Editing an antibody against a molybdopterin synthase sulfur carrier subunit

The target is the molybdopterin synthase sulfur carrier subunit from Eubacteriales: MSGGGCMVTVKIFGVARLRAGTGTFRCDENEVKNIDGLLNRIPNTTRKEAKDLVVLVNGNPAGRHRSLKDGDEVALLAPAGGG

The starting antibody Fv, with its heavy (H:) and light (L:) chains each numbered sequentially: VH: QVQLVQSGAEVKKPGSSVKVSCKASGGSIIRYGISWVRQAPGQGLEWMGWIILIIDKTNYAQKFQGRVIITADESSNTAYMELNSLKSEDTAVYYCAKQDLFGTPYSDDDVPNYFDIWGQGTMVTVSS VL: DIVLTQTPLSLPVSLGDQASISCRSSQSVDEDDSDNSPHWYLQKPGQSPKLLIYKISNRESGVPDRFSGSGSGTDFTLKISRVEAEDLGVYFCSQVSDNGRFTFGAGTKLELK

Every structure and binding effect described here is a prediction, and none has been measured.

The first trial makes H:L101K + H:F102Y + H:Y106D in CDR-H3, and the predicted outcome against the starting design, our first baseline, is a large loss. Originally, H:Leu101 grazes the target's Val54, Leu56 and Pro61, H:Phe102 rests against Val54, Leu77 and Pro79, and H:Tyr106 lies along Leu39, Lys51 and Arg64. The variant cannot be placed reliably on the target. Adding charge and polarity to this largely greasy contact is a plausible cause, though no single edit can be blamed.

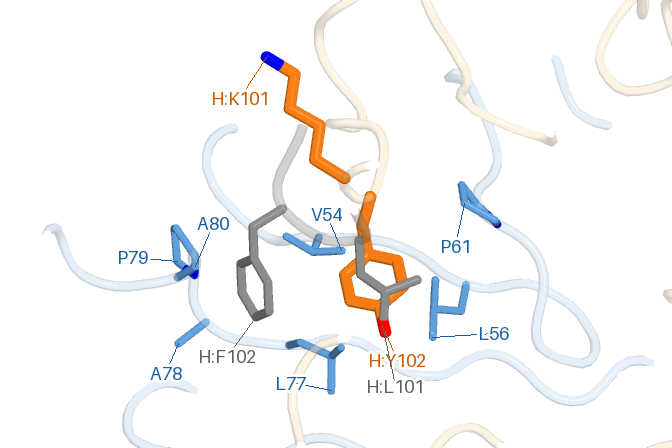
H:F102Y and H:L101K beside target Val54, Leu56, Pro61, Leu77 and Pro79, with old side chains gray, new ones orange and target residues blue. In every panel, a dashed line is a polar contact in that particular model; only those that persist from model to model count as bonds in the text.

Once H:Q99R + L:E31P is made, the binder is expected to grip the target more tightly than the baseline does. In CDR-H3, H:Gln99 only brushed the target's Pro61, whereas the longer arginine hydrogen-bonds to the Gly59 backbone and to Asn60. L:31, in CDR-L1, makes no lasting contact before or after. The arginine is the likelier contributor, and both edits are carried forward.

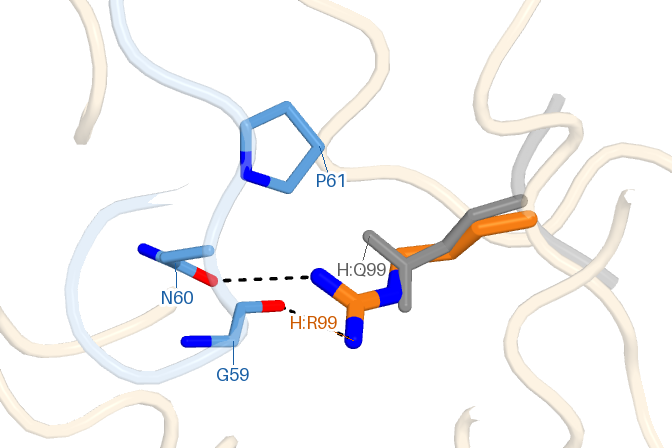
H:Q99R with target Gly59, Asn60 and Pro61.

The H:D109S + H:V111D + H:N113S form is predicted to perform far worse than the baseline. These CDR-H3 residues held one target loop: H:Asp109 and H:Asn113 bonded to the backbone at Arg64 and Pro61, while H:Val111 covered Pro61 and Ala62. None of the replacements keeps a contact. The serines may be too short, and aspartate is a poor partner for proline and alanine.

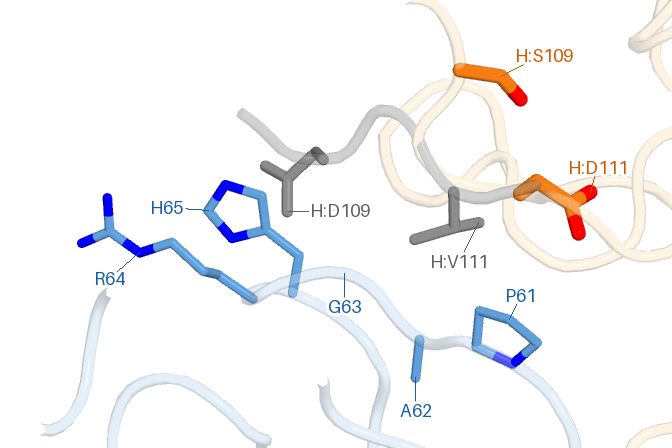
H:V111D and H:D109S along the target stretch from Pro61 to His65.

Next is L:F102W in CDR-L3, and variant and baseline are predicted to bind about the same. The phenylalanine stood clear of the target, and the larger tryptophan only just reaches its Asn60. Such a glancing touch seems to add little, and the edit is dropped.

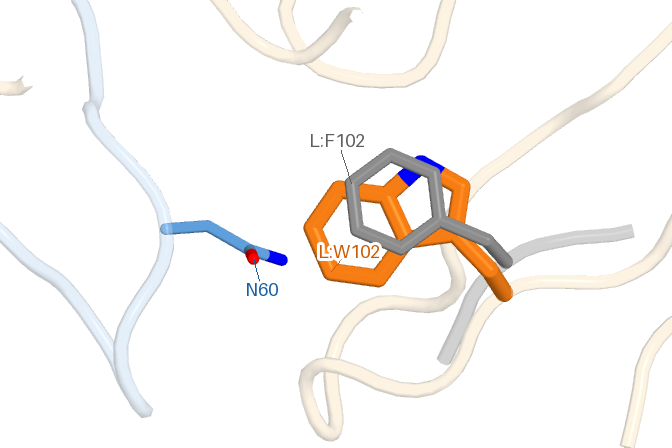
L:F102W near target Asn60.

For H:R99S, the computed outcome against the baseline is a loss. Serine cannot span the gap to the target's Gly59 and Asn60, so the arginine's hydrogen bonds disappear. So do those from H:Asn113 to Pro61 and from L:Ser97 to Asn60. This single edit shows that the arginine matters, perhaps partly by steadying its neighbors.

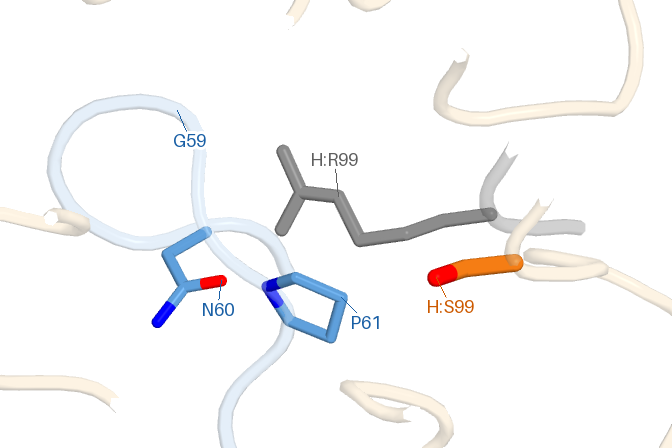
H:R99S with target Gly59, Asn60 and Pro61.

With H:S107W + H:N113W + L:V96S in place, the modelled grip is looser than the baseline's. H:Trp107 reaches the target's Lys51, where serine only skimmed Arg64. But H:Trp113 leans on Pro61 without asparagine's backbone hydrogen bond, and in CDR-L3 the smaller L:Ser96 gives up most of valine's contact with Asn60. The added bulk apparently fails to repay those losses.

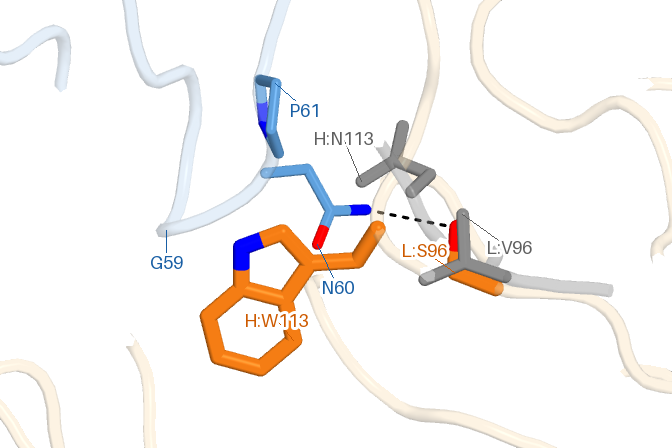
H:N113W and L:V96S around target Gly59, Asn60 and Pro61.

The H:P112R + L:S34G + L:D35S form is predicted to outperform the baseline. Locally, contact shrinks. H:Arg112 in CDR-H3 has less hold on the target's Pro61 than proline did. In CDR-L1, L:Ser35 gives up aspartate's contacts with Ala62 and the Gly63 backbone, only brushing Pro61 and Arg66, while L:34 stays off the target. Elsewhere, however, H:Tyr106 shifts to hydrogen-bond with Asp36, and H:Leu101 settles against Pro61. Removing a rigid proline may let the loop reseat, but the edits cannot be separated. All three join the baseline.

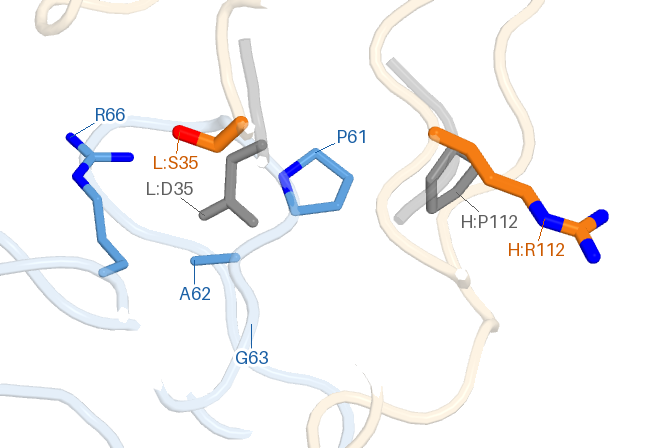
L:D35S and H:P112R near target Pro61, Ala62, Gly63 and Arg66.

Now compare H:R31K + H:I52F + L:D32A with the baseline: the variant is predicted to bind more weakly. H:Lys31 in CDR-H1 still meets the target's Ala80, and L:Ala32 in CDR-L1 still grazes His65. In CDR-H2, H:Phe52 contacts Leu56 where isoleucine contacted Gly59. The bulkier ring may nudge the binder aside, since H:Asn113 loses its bond to Pro61 and H:Tyr106 eases off Asp36.

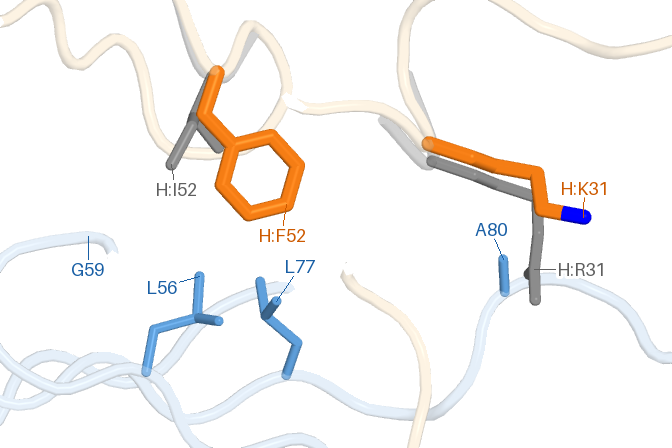
H:I52F and H:R31K with target Leu56, Gly59, Leu77 and Ala80.

For H:P105W + H:D108L, both in CDR-H3, the predicted result is a loss. H:Pro105 nestled against the target's Leu53, Val54 and Val55, with a backbone hydrogen bond to Arg64, and tryptophan keeps none of this. H:Leu108 exchanges aspartate's bond to the Arg64 backbone and its His65 contact for packing against Val55 and Arg64. H:Tyr106 also leaves Asp36, suggesting that the loop no longer sits as it did.

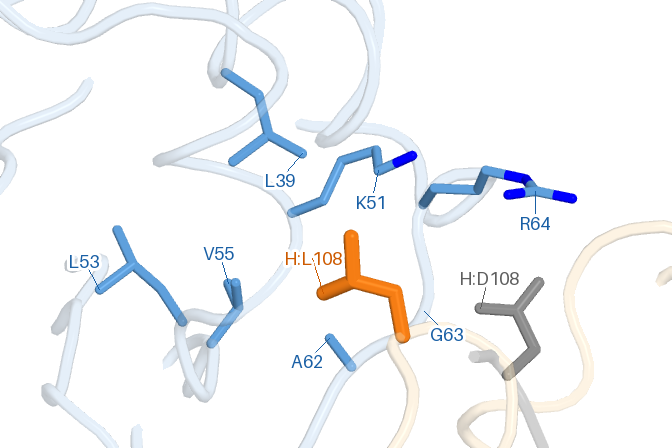
H:D108L near target Val55, Gly63 and Arg64, with the old binder laid onto the new pose.

Once H:W50F is made in CDR-H2, the binder is expected to hold on about as tightly as the baseline. Either ring can cover the target's Gly59, which has no side chain to get in the way. H:Lys57 gains contact with Asn58 and Gly59 while L:Val96 and L:Ser97 lose Asn60, possibly an even trade. Tryptophan stays.

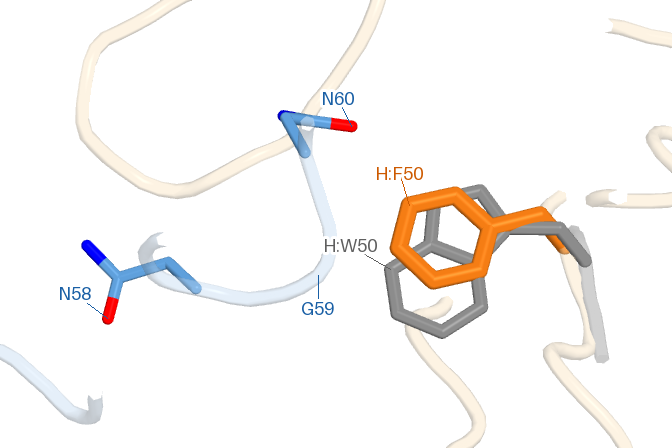
H:W50F beside target Asn58, Gly59 and Asn60.

The H:R99L + H:D108T + H:R112L form fares far worse than the baseline in the prediction. No dependable bound structure emerges, so only the old contacts can guide us. Leucine cannot reproduce H:Arg99's hydrogen bond to the target's Gly59, which fits the earlier result with serine. H:Asp108's hold on Arg64 and His65 and H:Arg112's faint touch on Pro61 are altered too, leaving each edit's share unknown.

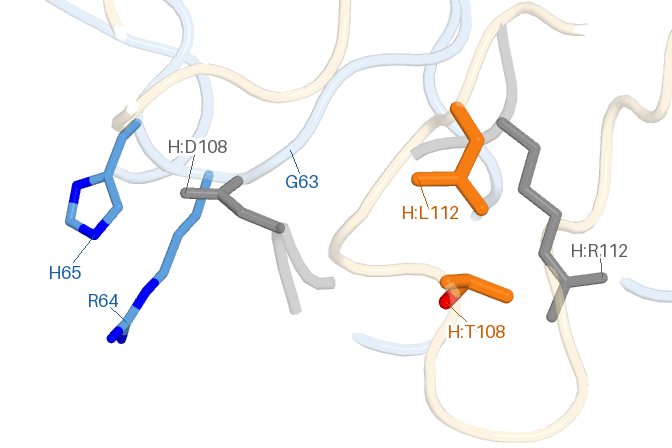
H:D108T and H:R112L near target Gly63, Arg64 and His65, with the variant laid onto the earlier design's pose.

Set H:I55F + H:Y106M + H:D108Y against the baseline, and the variant's predicted binding is much weaker. Its position on the target is again uncertain. Methionine lacks the ring and hydroxyl with which H:Tyr106 lay against the target's Leu39, Lys51 and Arg64 and bonded to Asp36. Large rings may also crowd the places where H:Ile55 of CDR-H2 met Phe13 and H:Asp108 met Arg64 and His65.

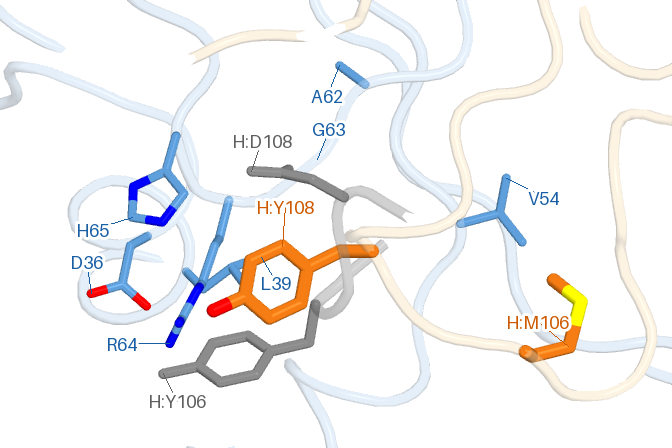
H:D108Y and H:Y106M near target Asp36, Leu39, Arg64 and His65, with the variant laid onto the earlier design's pose.

The computed outcome for H:I54V + L:S35G + L:G100E is a large loss. H:Val54 in CDR-H2 keeps isoleucine's contact with the target's Leu77, and L:Gly35 sheds only light touches on Pro61 and Arg66. In CDR-L3, L:Glu100 presses against Asn58 and Asn60, which glycine merely skirted. Meanwhile H:Asn113, L:Val96 and L:Ser97 all lose Asn60, so the glutamate may be displacing better partners.

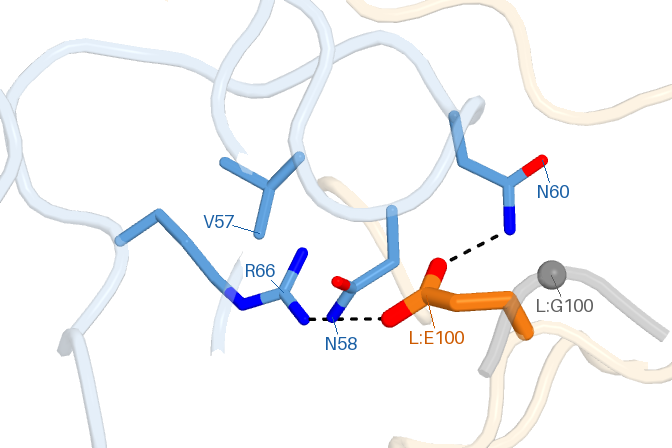
L:G100E with target Val57, Asn58, Asn60 and Arg66.

After L:D98Q in CDR-L3, the expected grip is about as tight as the baseline's. This residue bonds to the target's Asn58 through its own backbone, which the swap preserves. Glutamine adds packing and a backbone bond with Arg66, to no evident benefit, and aspartate is retained.

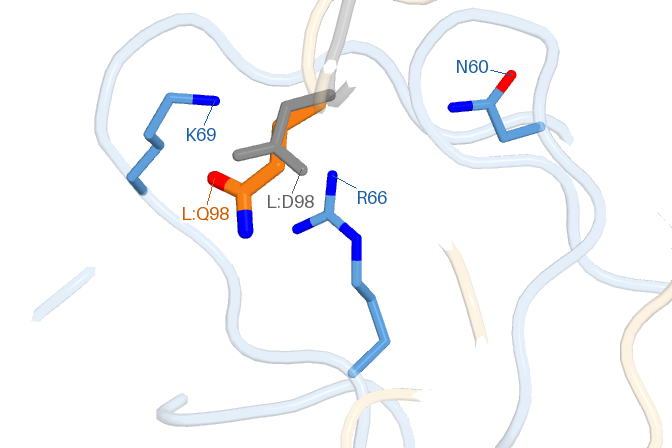
L:D98Q near target Asn60, Arg66 and Lys69.

The H:D108S + L:D33N form is predicted to perform on a par with the baseline. H:Ser108 lets go of the target's Arg64 and His65, and L:Asn33 in CDR-L1 still lies against Arg66 but loses the salt bridge. New contacts from H:Val111 to Pro61 and L:Asp98 to Arg66 may compensate. Neither aspartate looks indispensable here, though the baseline keeps both.

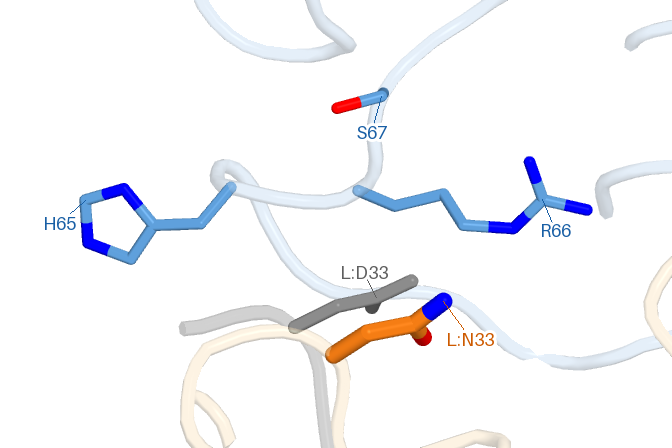
L:D33N beside target His65, Arg66 and Ser67.

Take H:S107D versus the baseline: the variant is predicted to bind more tightly. Neither residue at this CDR-H3 position has a stable target contact. Next door, though, H:Asp108 gains hydrogen bonds to the backbone and side chain of the target's His65, and H:Val111 regains Pro61. The benefit looks indirect, perhaps from a better loop shape or from extra negative charge near Arg64. The edit is carried forward.

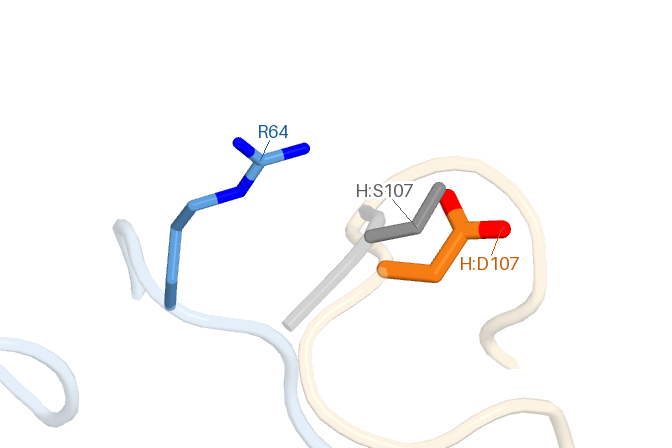
H:S107D near target Arg64.

For L:V96I in CDR-L3, the predicted outcome against this new baseline is a large loss. Isoleucine meets the target's Asn60 just as valine does, and L:Asp98 even gains a salt bridge with Lys69. The contacts do not explain the result, although the site may have no room for an extra carbon.

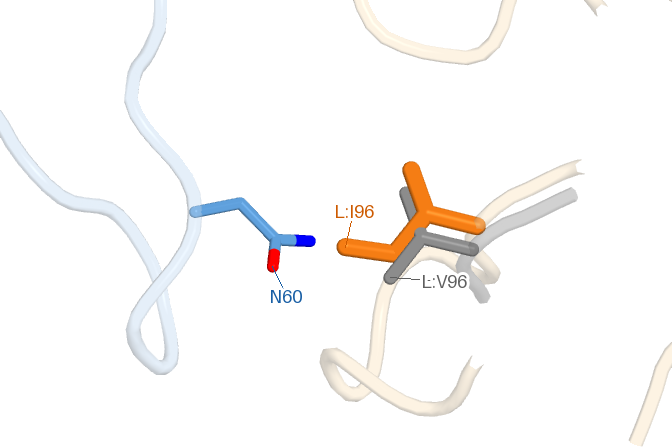
L:V96I beside target Asn60.

Once H:F102M + H:N113Y + L:S35R is made, the modelled grip is far looser than the baseline's. H:Met102 keeps the target's Val54 but loses Leu77 and Pro79, which the ring also spanned. H:Tyr113 preserves asparagine's Asn60 contact and backbone bond to Pro61. L:Arg35 brings a positive charge up against Arg66, which serine only brushed. Lost hydrophobic cover and charge repulsion are both plausible causes.

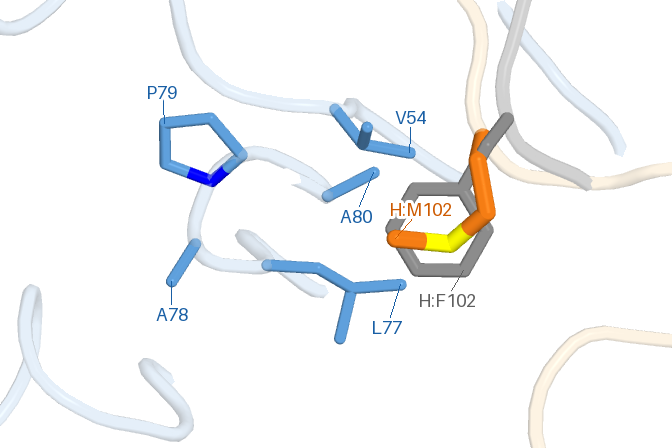
H:F102M with target Val54, Leu77, Ala78, Pro79 and Ala80.

The best design overall carries H:Q99R + H:S107D + H:P112R + L:E31P + L:S34G + L:D35S. It has a confidently modelled interface and is predicted to bind far better than the start.

Its sequence is: VH: QVQLVQSGAEVKKPGSSVKVSCKASGGSIIRYGISWVRQAPGQGLEWMGWIILIIDKTNYAQKFQGRVIITADESSNTAYMELNSLKSEDTAVYYCAKRDLFGTPYDDDDVRNYFDIWGQGTMVTVSS VL: DIVLTQTPLSLPVSLGDQASISCRSSQSVDPDDGSNSPHWYLQKPGQSPKLLIYKISNRESGVPDRFSGSGSGTDFTLKISRVEAEDLGVYFCSQVSDNGRFTFGAGTKLELK

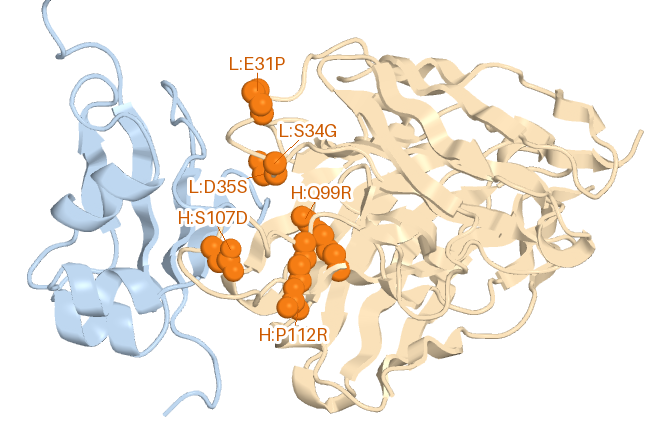
The whole final complex, with the target pale blue, the binder pale orange and side chains that differ from the start as orange spheres.

The predictions favor a binder that wraps the target loop from Asn58 to Arg66 in hydrogen bonds, many of them to backbone. The best-supported choices are a long donor, arginine, at H:99 reaching Gly59, and valine at L:96 against Asn60. Asparagine at H:113 and valine at H:111 hold Pro61 from nearby. Aspartates at H:107 and H:108 suit the Arg64 and His65 region, the first acting indirectly.

Beside that loop, the predictions favor hydrophobic cover: phenylalanine at H:102 across the target's Val54, Leu77 and Pro79, proline at H:105 by Leu53, and tyrosine at H:106, whose ring lies along Leu39 and Lys51 while it bonds to Asp36 and Arg47. These were only changed alongside other residues, so their individual weight is less certain. There is more freedom at H:50, where either tested ring covers Gly59, and at L:98 and L:102.

The things to avoid, on these predictions, are removing the H:99 arginine, enlarging L:96 or L:100 around the target's Asn60, putting charges into the hydrophobic contacts, and placing a positive side chain beside Arg66. Extra contacts alone are a poor guide, so judge each edit by what happens to its neighbors as well.